# Editing a nanobody against a DUF6894 protein

The target was a DUF6894 domain-containing protein from *Methylobacterium oxalidis*: MIHLPGAWLPEDSPASRPMPQFFFHLRTLQGLDADDIGLELADAETAYLCAYEAIPTMSADYVQQAHDPRQFEFEITDKVGRVLFELPFTEALEHRPTGRLLRR

The starting nanobody, numbered sequentially along its chain, was: QVQLQESGGGLVQPGGSLRLSCAASGSIFSSDVMGWYRQAPGKQREPVAISTSSGSTVYAEPVKGRFTISRDNAQNKVYLQMNSLKPEDTAVYYCWLYNFRTSTSSWGQGTQVTVSS

Backbone model:
């Protein structure tokens, strides 16, 4: 049996598979602050969690500068600009023990 | 401004181990992501391992089970323990930092790792 042309291209082996890239655009009252760098992470859920855990520290810094981070959100996209998640800062701040919030 | 300095590279035989260290200084935030990239001759720079400030880790498939990233937030250091080294691990290894607040990254100058008989 002769294999098809191109059938001997590298298989999807761990050594040949690049990690996907995710971009963390910050939406504020001034508009969208684009992330032109991004992170290469295992999957979209990892990207969400990475952004989620960054929010409390970032928010503390904004509060010290008299800004209100409750109006910010991350817009998380893939490398072609598809929006995968919209993550309001309130999502991470209101699920932290800074207050007792109702869960779903 | 962030400065990153790697150390611990060198020549090692296949099956051997090395531990890379990276010291970060300057405007470091606890929300920053730190990690390691590598670039082999004639190849594009590729991610190796990433650590968040909470201790979450992400590994590239070729290094899973062999490499371990760890992070010391008190000293602003990140480490890469490399075990069971193979010739294909030969590369310049770069320490790297991503700042969520400004959407910027910083790179070290790199440390050479050579795995050869």
């Amino acid at each position: 049996m002769i294999h098809l042309p191109g059938a001997w291209l590298p298989e999807d082996s761990p050594a040949s598979r690049p990690m996907p890239q995710f971009f963390f655009h910050l939406r504020t009252l001034q508009g969208l602050d684009a992330d032109d760098i991004g992170l290469e992470l295992a999957d979209a859920e990892t990207a969400y969690l990475c952004a989620y855990e960054a929010i409390p520290t970032m928010s503390a810094d904004y509060v010290q500068q008299a800004h209100d981070p409750r109006q910010f959100e991350f817009e998380i996209t893939d490398k072609v600009g598809r929006v995968l998640f919209e993550l309001p800062f309130t999502e991470a701040l209101e699920h932290r023990p800074t207050g007792r919030l109702l869960r779903r | 401004q962030v400065q990153l300095q790697e150390s611990g590279g060198g020549l090692v035989q296949p099956g051997g181990s090395l531990r890379l260290s990276c010291a970060a200084s300057g405007s470091i935030f606890s929300s920053d992501v730190m990690g390691w990239y590598r670039q082999a001759p004639g190849k594009q720079r590729e991610p190796v391992a990433i650590s968040t400030s909470s201790g979450s880790t992400v590994y590239a498939e070729p290094v899973k089970g062999r490499f371990t990233i760890s992070r010391d937030n008190a000293q602003n250091k990140v480490y890469l323990q490399m075990n069971s080294l193979k010739p294909e691990d030969t590369a310049v290894y770069y320490c790297w930092l991503y700042n969520f607040r400004t959407s910027t990254s910083s790179w070290g100058q790199g440390t050479q790792v050579t795995v050869s008989s």

Every structure and binding effect described here was computed rather than measured.

## Round 1: R101H

The binder's Arg101, in CDR3, hydrogen-bonded to target Gln65. With R101H, engagement was predicted to be enhanced, and this became the baseline. His101 lay against target Met58, Asp61 and Tyr62 and hydrogen-bonded to Asp61. A compact polar ring probably suited this helical surface better than a long, flexible chain.

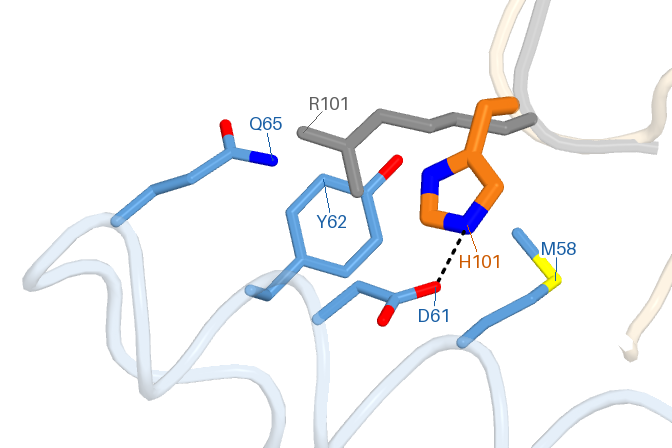
R101H beside target Met58, Asp61, Tyr62 and Gln65, with the old side chain gray, the new one orange and target residues blue. Only one of the repeated predictions is pictured each time, with dashes for its possible hydrogen bonds; only those that persist from model to model count as bonds in the text.

## Round 2: I50V+S56A+F100Y

In CDR2, Ile50 touched target Leu41 and Ser56 hydrogen-bonded to target Glu53. CDR3's Phe100 sat among target Phe24, Cys50, Ala54, Met58 and Phe74. The prediction for I50V+S56A+F100Y was far worse, and the baseline stayed. No reliable binding arrangement emerged, so no single edit could be blamed.

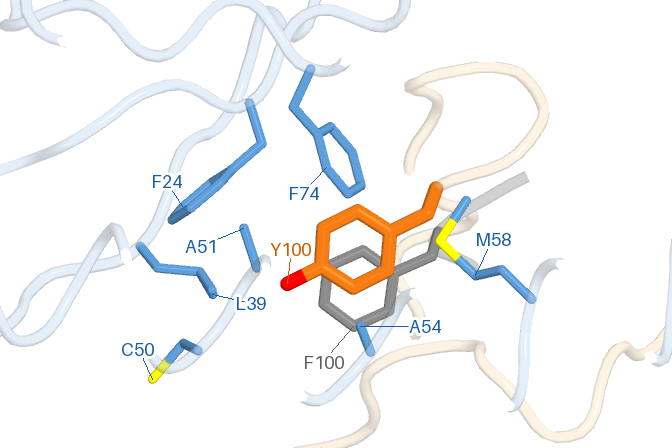
F100Y amid target Phe24, Leu39, Cys50, Ala54, Met58 and Phe74.

## Round 3: S54N+H101E+S103Y

The binder's Ser54 (CDR2) hydrogen-bonded to target Glu53, His101 to target Asp61, and Ser103 (CDR3) touched target Asp35. After S54N+H101E+S103Y, predicted affinity fell far below the baseline.

The binder shifted. Asn54 touched Glu53 without a hydrogen bond, Tyr103 reached target Phe24, and Glu101 put a negative charge near Asp61. Repulsion plausibly contributed, but was not isolated.

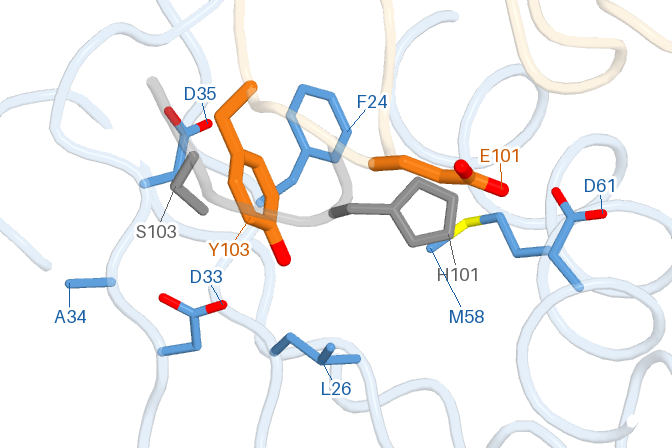
S103Y and H101E with target Phe24, Asp35, Met58 and Asp61.

## Round 4: F100Y+S103D

The binder's Phe100 occupied the target's hydrophobic pocket, and Ser103 rested on target Asp35. With F100Y+S103D, the modelled hold loosened greatly. The complex could not be placed with confidence. An aspartate beside Asp35 might have been repelled, though the two edits could not be separated.

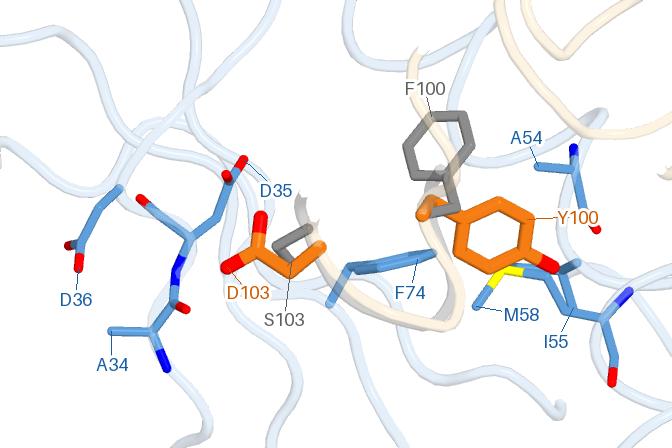
F100Y and S103D laid onto the earlier pose, near target Asp35, Ala54, Met58 and Phe74.

## Round 5: S103Y

Here only the binder's Ser103, next to target Asp35, changed. The S103Y mutant was expected to bind far less avidly than the baseline.

Tyr103 hydrogen-bonded to the backbone of target Phe24 and Leu26 and touched target residues 33 to 35. However, the binder moved, losing its Ile50 contact with target Leu41 and its Ser54 bond to target Glu53. Tyrosine apparently fitted only at the expense of the wider interface.

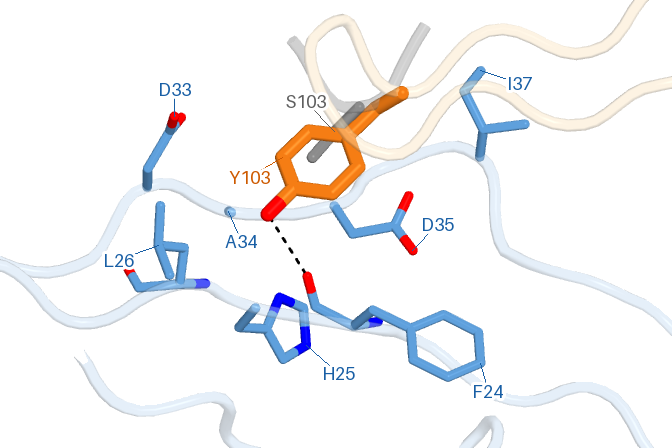
S103Y beside target Phe24, Leu26, Asp33, Ala34 and Asp35.

## Round 6: S54R+F100M+T104I

The binder's Ser54 bonded to target Glu53, Phe100 filled the pocket, and CDR3's Thr104 grazed target Ile37. With S54R+F100M+T104I, engagement was predicted to be severely impaired.

Arg54 touched Glu53 without forming a salt bridge, Met100 missed target Met58, and Ile104 found no stable partner. The binder shifted, and its Tyr98 lost a hydrogen bond to target Asp35. Methionine may have filled the pocket less well than a ring.

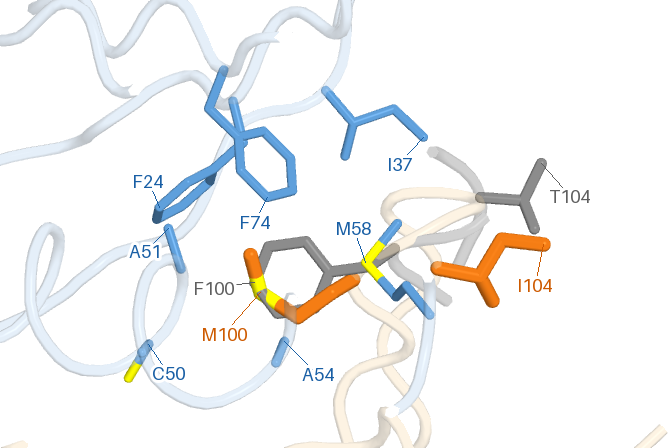
F100M and T104I with target Phe24, Ile37, Cys50, Met58 and Phe74.

## Round 7: S54A+S105E

The binder's Ser54 hydrogen-bonded to target Glu53, while Ser105 in CDR3 only brushed target Ile37. The computed verdict on S54A+S105E was better, and both edits entered the baseline.

The binder's Ala54 still touched Glu53, so that hydrogen bond appeared dispensable. Glu105 rested against Ile37, perhaps through the nonpolar stem of its side chain. Either edit could have supplied the gain.

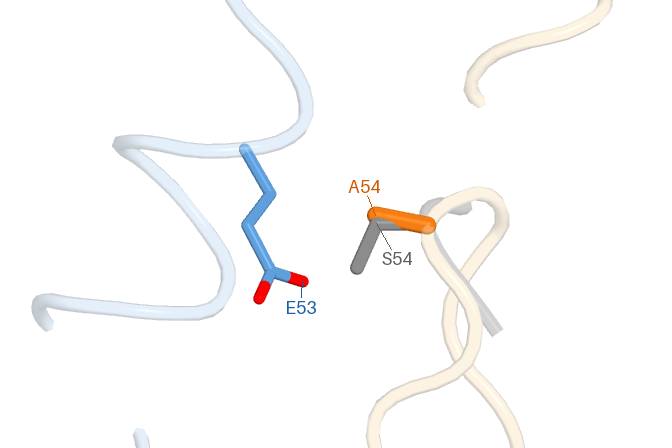
S54A beside target Glu53.

## Round 8: S31A

Ser31, in CDR1, lay against target Thr57. After S31A, the binder showed a large predicted loss in affinity. Ala31 made only glancing contact with target Ala54 and Thr57, and the binder's His101 lost target Asp61. The serine may have helped seat both loops against this helix.

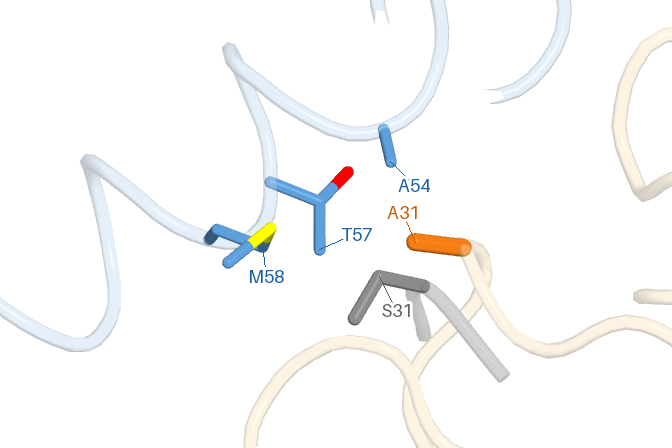
S31A near target Ala54, Thr57 and Met58.

## Round 9: F100K+H101K

The binder's Phe100 filled the pocket, and His101 met target Met58, Asp61 and Tyr62. With F100K+H101K, the predicted hold loosened sharply. No dependable complex was obtained. Burying a charge among nonpolar side chains is costly, which made Lys100 the likelier cause.

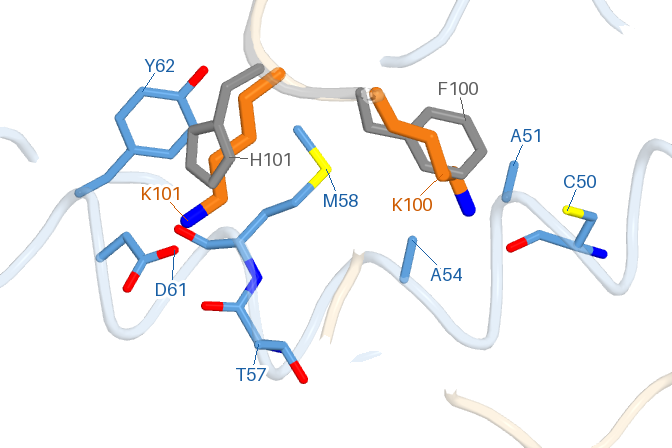
F100K and H101K laid onto the earlier pose, near target Cys50, Ala54, Met58, Asp61 and Tyr62.

## Round 10: Y98R+H101Y+S103R

CDR3's Tyr98 hydrogen-bonded to target Asp35 and lay against target Ile37 and Leu39. The binder's His101 bonded to target Asp61, and Ser103 touched Asp35. The Y98R+H101Y+S103R mutant was expected to bind much less avidly than the baseline.

Arg98 formed a salt bridge with Asp35, Tyr101 bonded to target Gln65, and Arg103 bonded to the backbone of target Asp33. These polar gains apparently did not repay the lost packing on Ile37, Leu39 and target Met58.

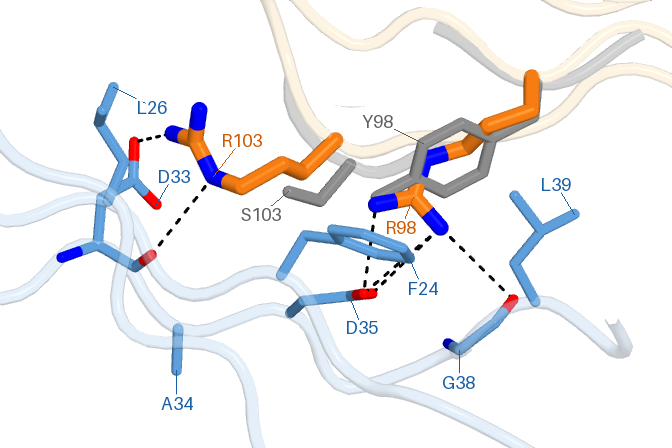
S103R and Y98R with target Asp33, Asp35, Gly38 and Leu39.

## Round 11: Y59F

Tyr59, in CDR2, scarcely reached target Met19. With Y59F, predicted engagement was essentially preserved, and the baseline stayed. Phe59 was equally peripheral, so the hydroxyl probably contributed little.

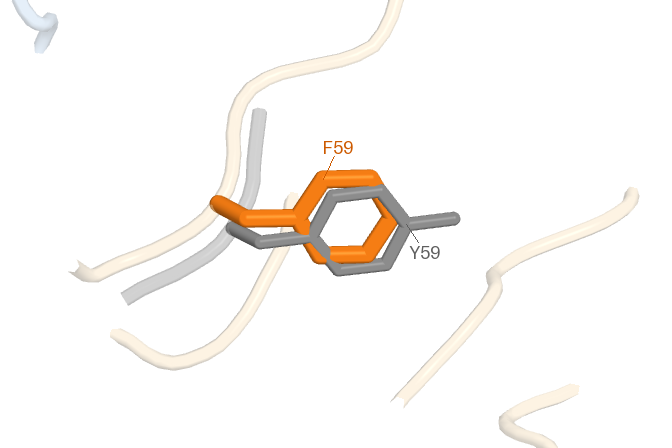
Y59F, with no target residue close enough to be drawn.

## Round 12: S56F

The binder's Ser56 hydrogen-bonded to target Glu53. For S56F, the predicted call was worse. Phe56 leaned on target Leu49, and the binder's Ile50 regained target Leu41, but this added grease seemingly did not make up for the hydrogen bond.

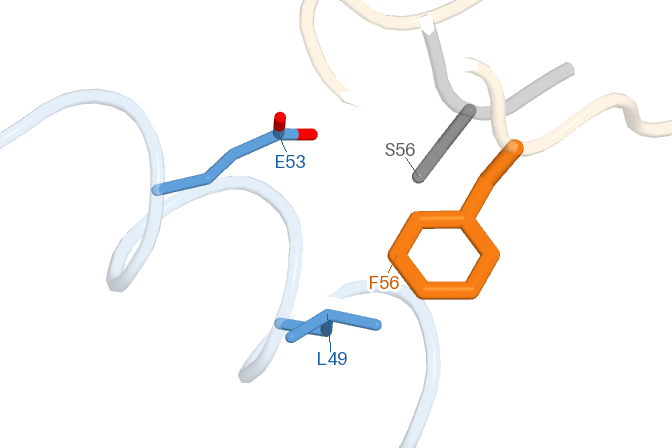
S56F beside target Leu49 and Glu53.

## Round 13: V58I+H101R+E105S

CDR2's Val58 touched target Met19 and Leu41, the binder's His101 bonded to target Asp61, and Glu105 rested on target Ile37. After V58I+H101R+E105S, computed affinity dropped far below the baseline.

Ile58 met target Thr46 and Leu49 instead, while Arg101 and Ser105 hardly reached the target. The binder's Tyr98 also lost packing on target Asp35 and Ile37. Undoing the histidine of round 1 probably explained part of the loss.

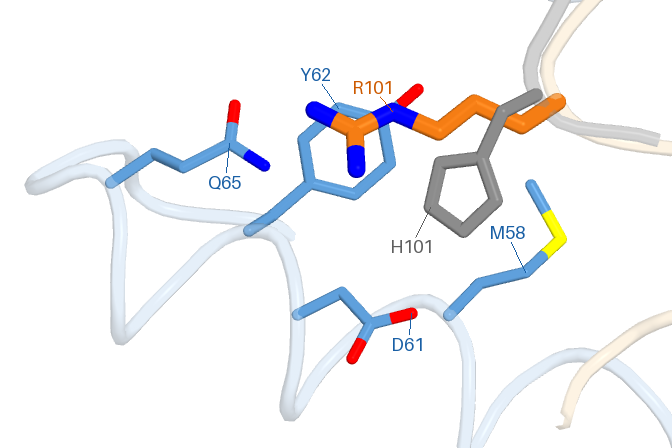
H101R near target Met58, Asp61, Tyr62 and Gln65.

## Round 14: S30V+I50V

CDR1's Ser30 touched target Thr57, and the binder's Ile50 now only skimmed target Glu40 and Leu41. With S30V+I50V, the modelled hold was about unchanged, and neither edit was kept. Both valines reproduced the old contacts, suggesting some tolerance at these positions.

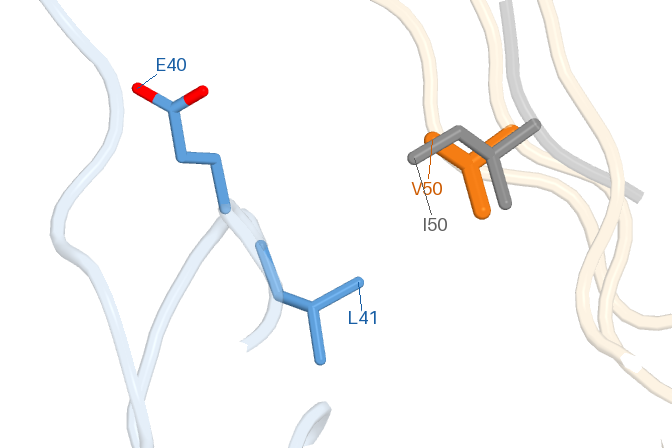
I50V beside target Glu40 and Leu41.

## Round 15: Y98G

The binder's Tyr98 bonded to target Asp35 and covered target Ile37 and Leu39. The Y98G mutant was predicted to bind far less avidly than the baseline.

Gly98 retained just a trace of contact with Leu39. The binder shifted, and a new salt bridge from its Arg45 to target Glu40 did not compensate. The tyrosine probably anchored CDR3 on this target loop, and glycine may also have made CDR3 more flexible.

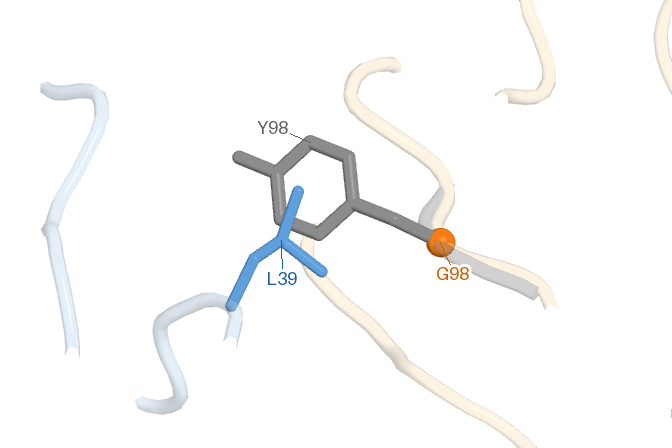
Y98G near target Leu39, with the old binder laid onto the new pose.

## Round 16: S31D+F100I+E105Q

The binder's Ser31 touched target Thr57, Phe100 filled the pocket, and Glu105 lay on target Ile37. With S31D+F100I+E105Q, engagement was expected to be heavily impaired.

Asp31 and Gln105 kept those neighbors, but Ile100 missed target Cys50, Ala54 and Met58. As in round 8, changing Ser31 coincided with His101 losing target Asp61. Both that loss and an underfilled pocket may have mattered.

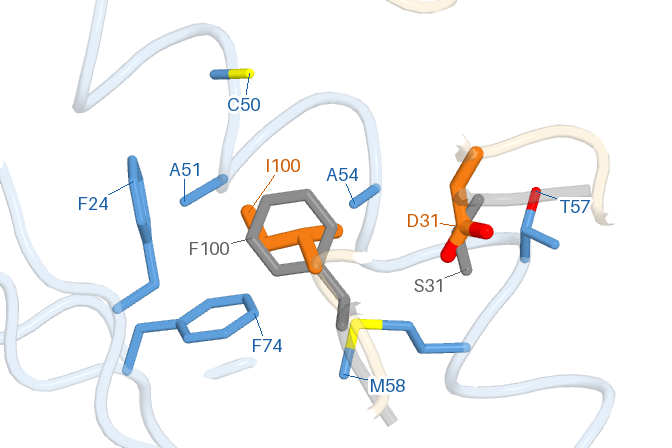
F100I and S31D with target Phe24, Cys50, Ala54, Thr57, Met58 and Phe74.

## Round 17: S30A+F100Y+S103H

The binder's Ser30 touched target Thr57, Phe100 sat in the pocket, and Ser103 touched target Asp35. The prediction for S30A+F100Y+S103H was better, and all three edits joined the baseline.

Ala30 made little contact, while Tyr100 stayed in the pocket, exchanging target Cys50 for Leu39. His103 hydrogen-bonded to the backbone of target Phe24, Asp33 and Ala34, and His101 gained a bond to target Tyr62. Histidine, being smaller than tyrosine, perhaps reached the backbone from position 103 without displacing the binder.

No edit was isolated. Since F100Y had also featured in two large predicted losses, its effect seemed to depend on the accompanying edits.

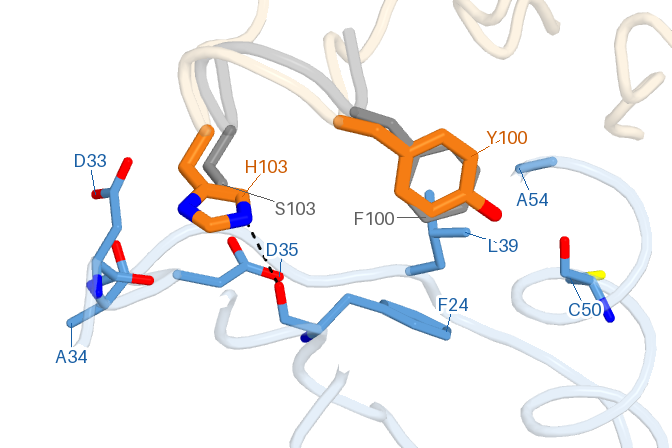
F100Y and S103H with target Phe24, Asp33, Ala34, Asp35, Leu39 and Ala54.

## Round 18: S31D+Y100D

The binder's Ser31 touched target Thr57, and Tyr100 lay among target Phe24, Leu39, Ala54, Met58 and Phe74. After S31D+Y100D, predicted affinity fell far short of the baseline. No credible arrangement was found. Asp100 would have put a charge in the hydrophobic pocket, although Asp31 may have shared the blame.

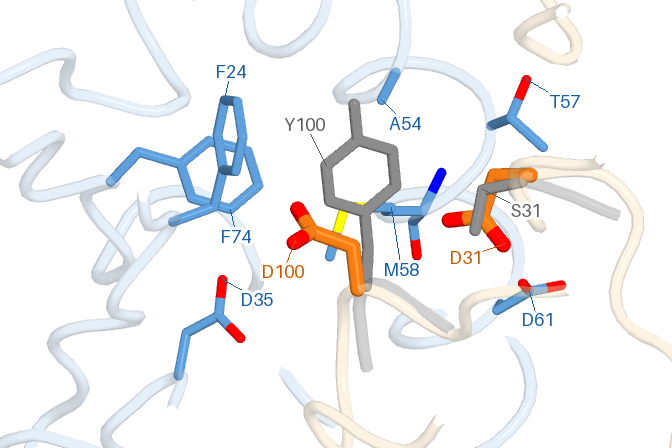
Y100D and S31D laid onto the earlier pose, near target Phe24, Thr57, Met58, Asp61 and Phe74.

## What this target wants from a binder

The best design came from round 17 and carried S30A+S54A+F100Y+R101H+S103H+S105E. It was predicted to bind far better than the starting nanobody, with a confidently modelled interface.

Final sequence: QVQLQESGGGLVQPGGSLRLSCAASGSIFASDVMGWYRQAPGKQREPVAISTSAGSTVYAEPVKGRFTISRDNAQNKVYLQMNSLKPEDTAVYYCWLYNYHTHTESWGQGTQVTVSS

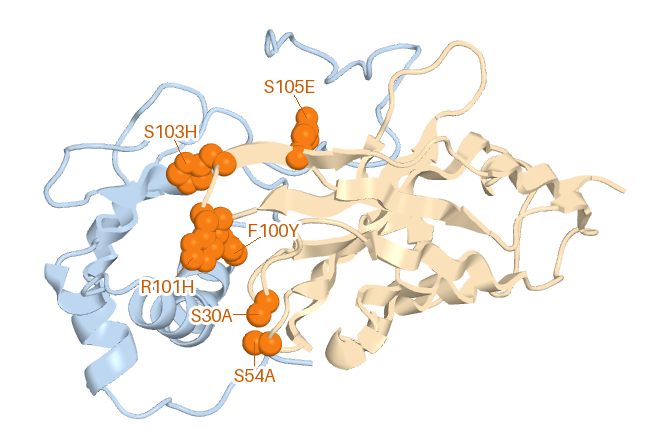
The final complex, with the target pale blue, the binder pale orange and side chains that differ from the start as orange spheres.

The predictions favored an interface carried by CDR3. Binder position 100 did best with an aromatic ring in the pocket around target Phe24, Met58 and Phe74. Tyr98 supplied both a hydrogen bond to target Asp35 and packing on target Ile37 and Leu39. Histidine suited position 101, against target Asp61 and Tyr62, and appeared to suit position 103, along the target backbone.

Outside CDR3, the predictions favored serine at binder position 31, beside target Thr57, and at 56, bonded to target Glu53. The binder's Thr52 and Tyr37 bonded to target Glu53 and Glu40 respectively, but were never edited. Binder positions 30, 50 and 59 seemed tolerant of modest changes.

The predictions disfavored stripping the side chain from binder position 98 and placing tyrosine at 103. On the weaker evidence of combined edits, they also disfavored charged or aliphatic residues at 100, and acidic residues facing target Asp35 or Asp61. New contacts were generally a poor trade when they displaced the binder or cost it an existing anchor.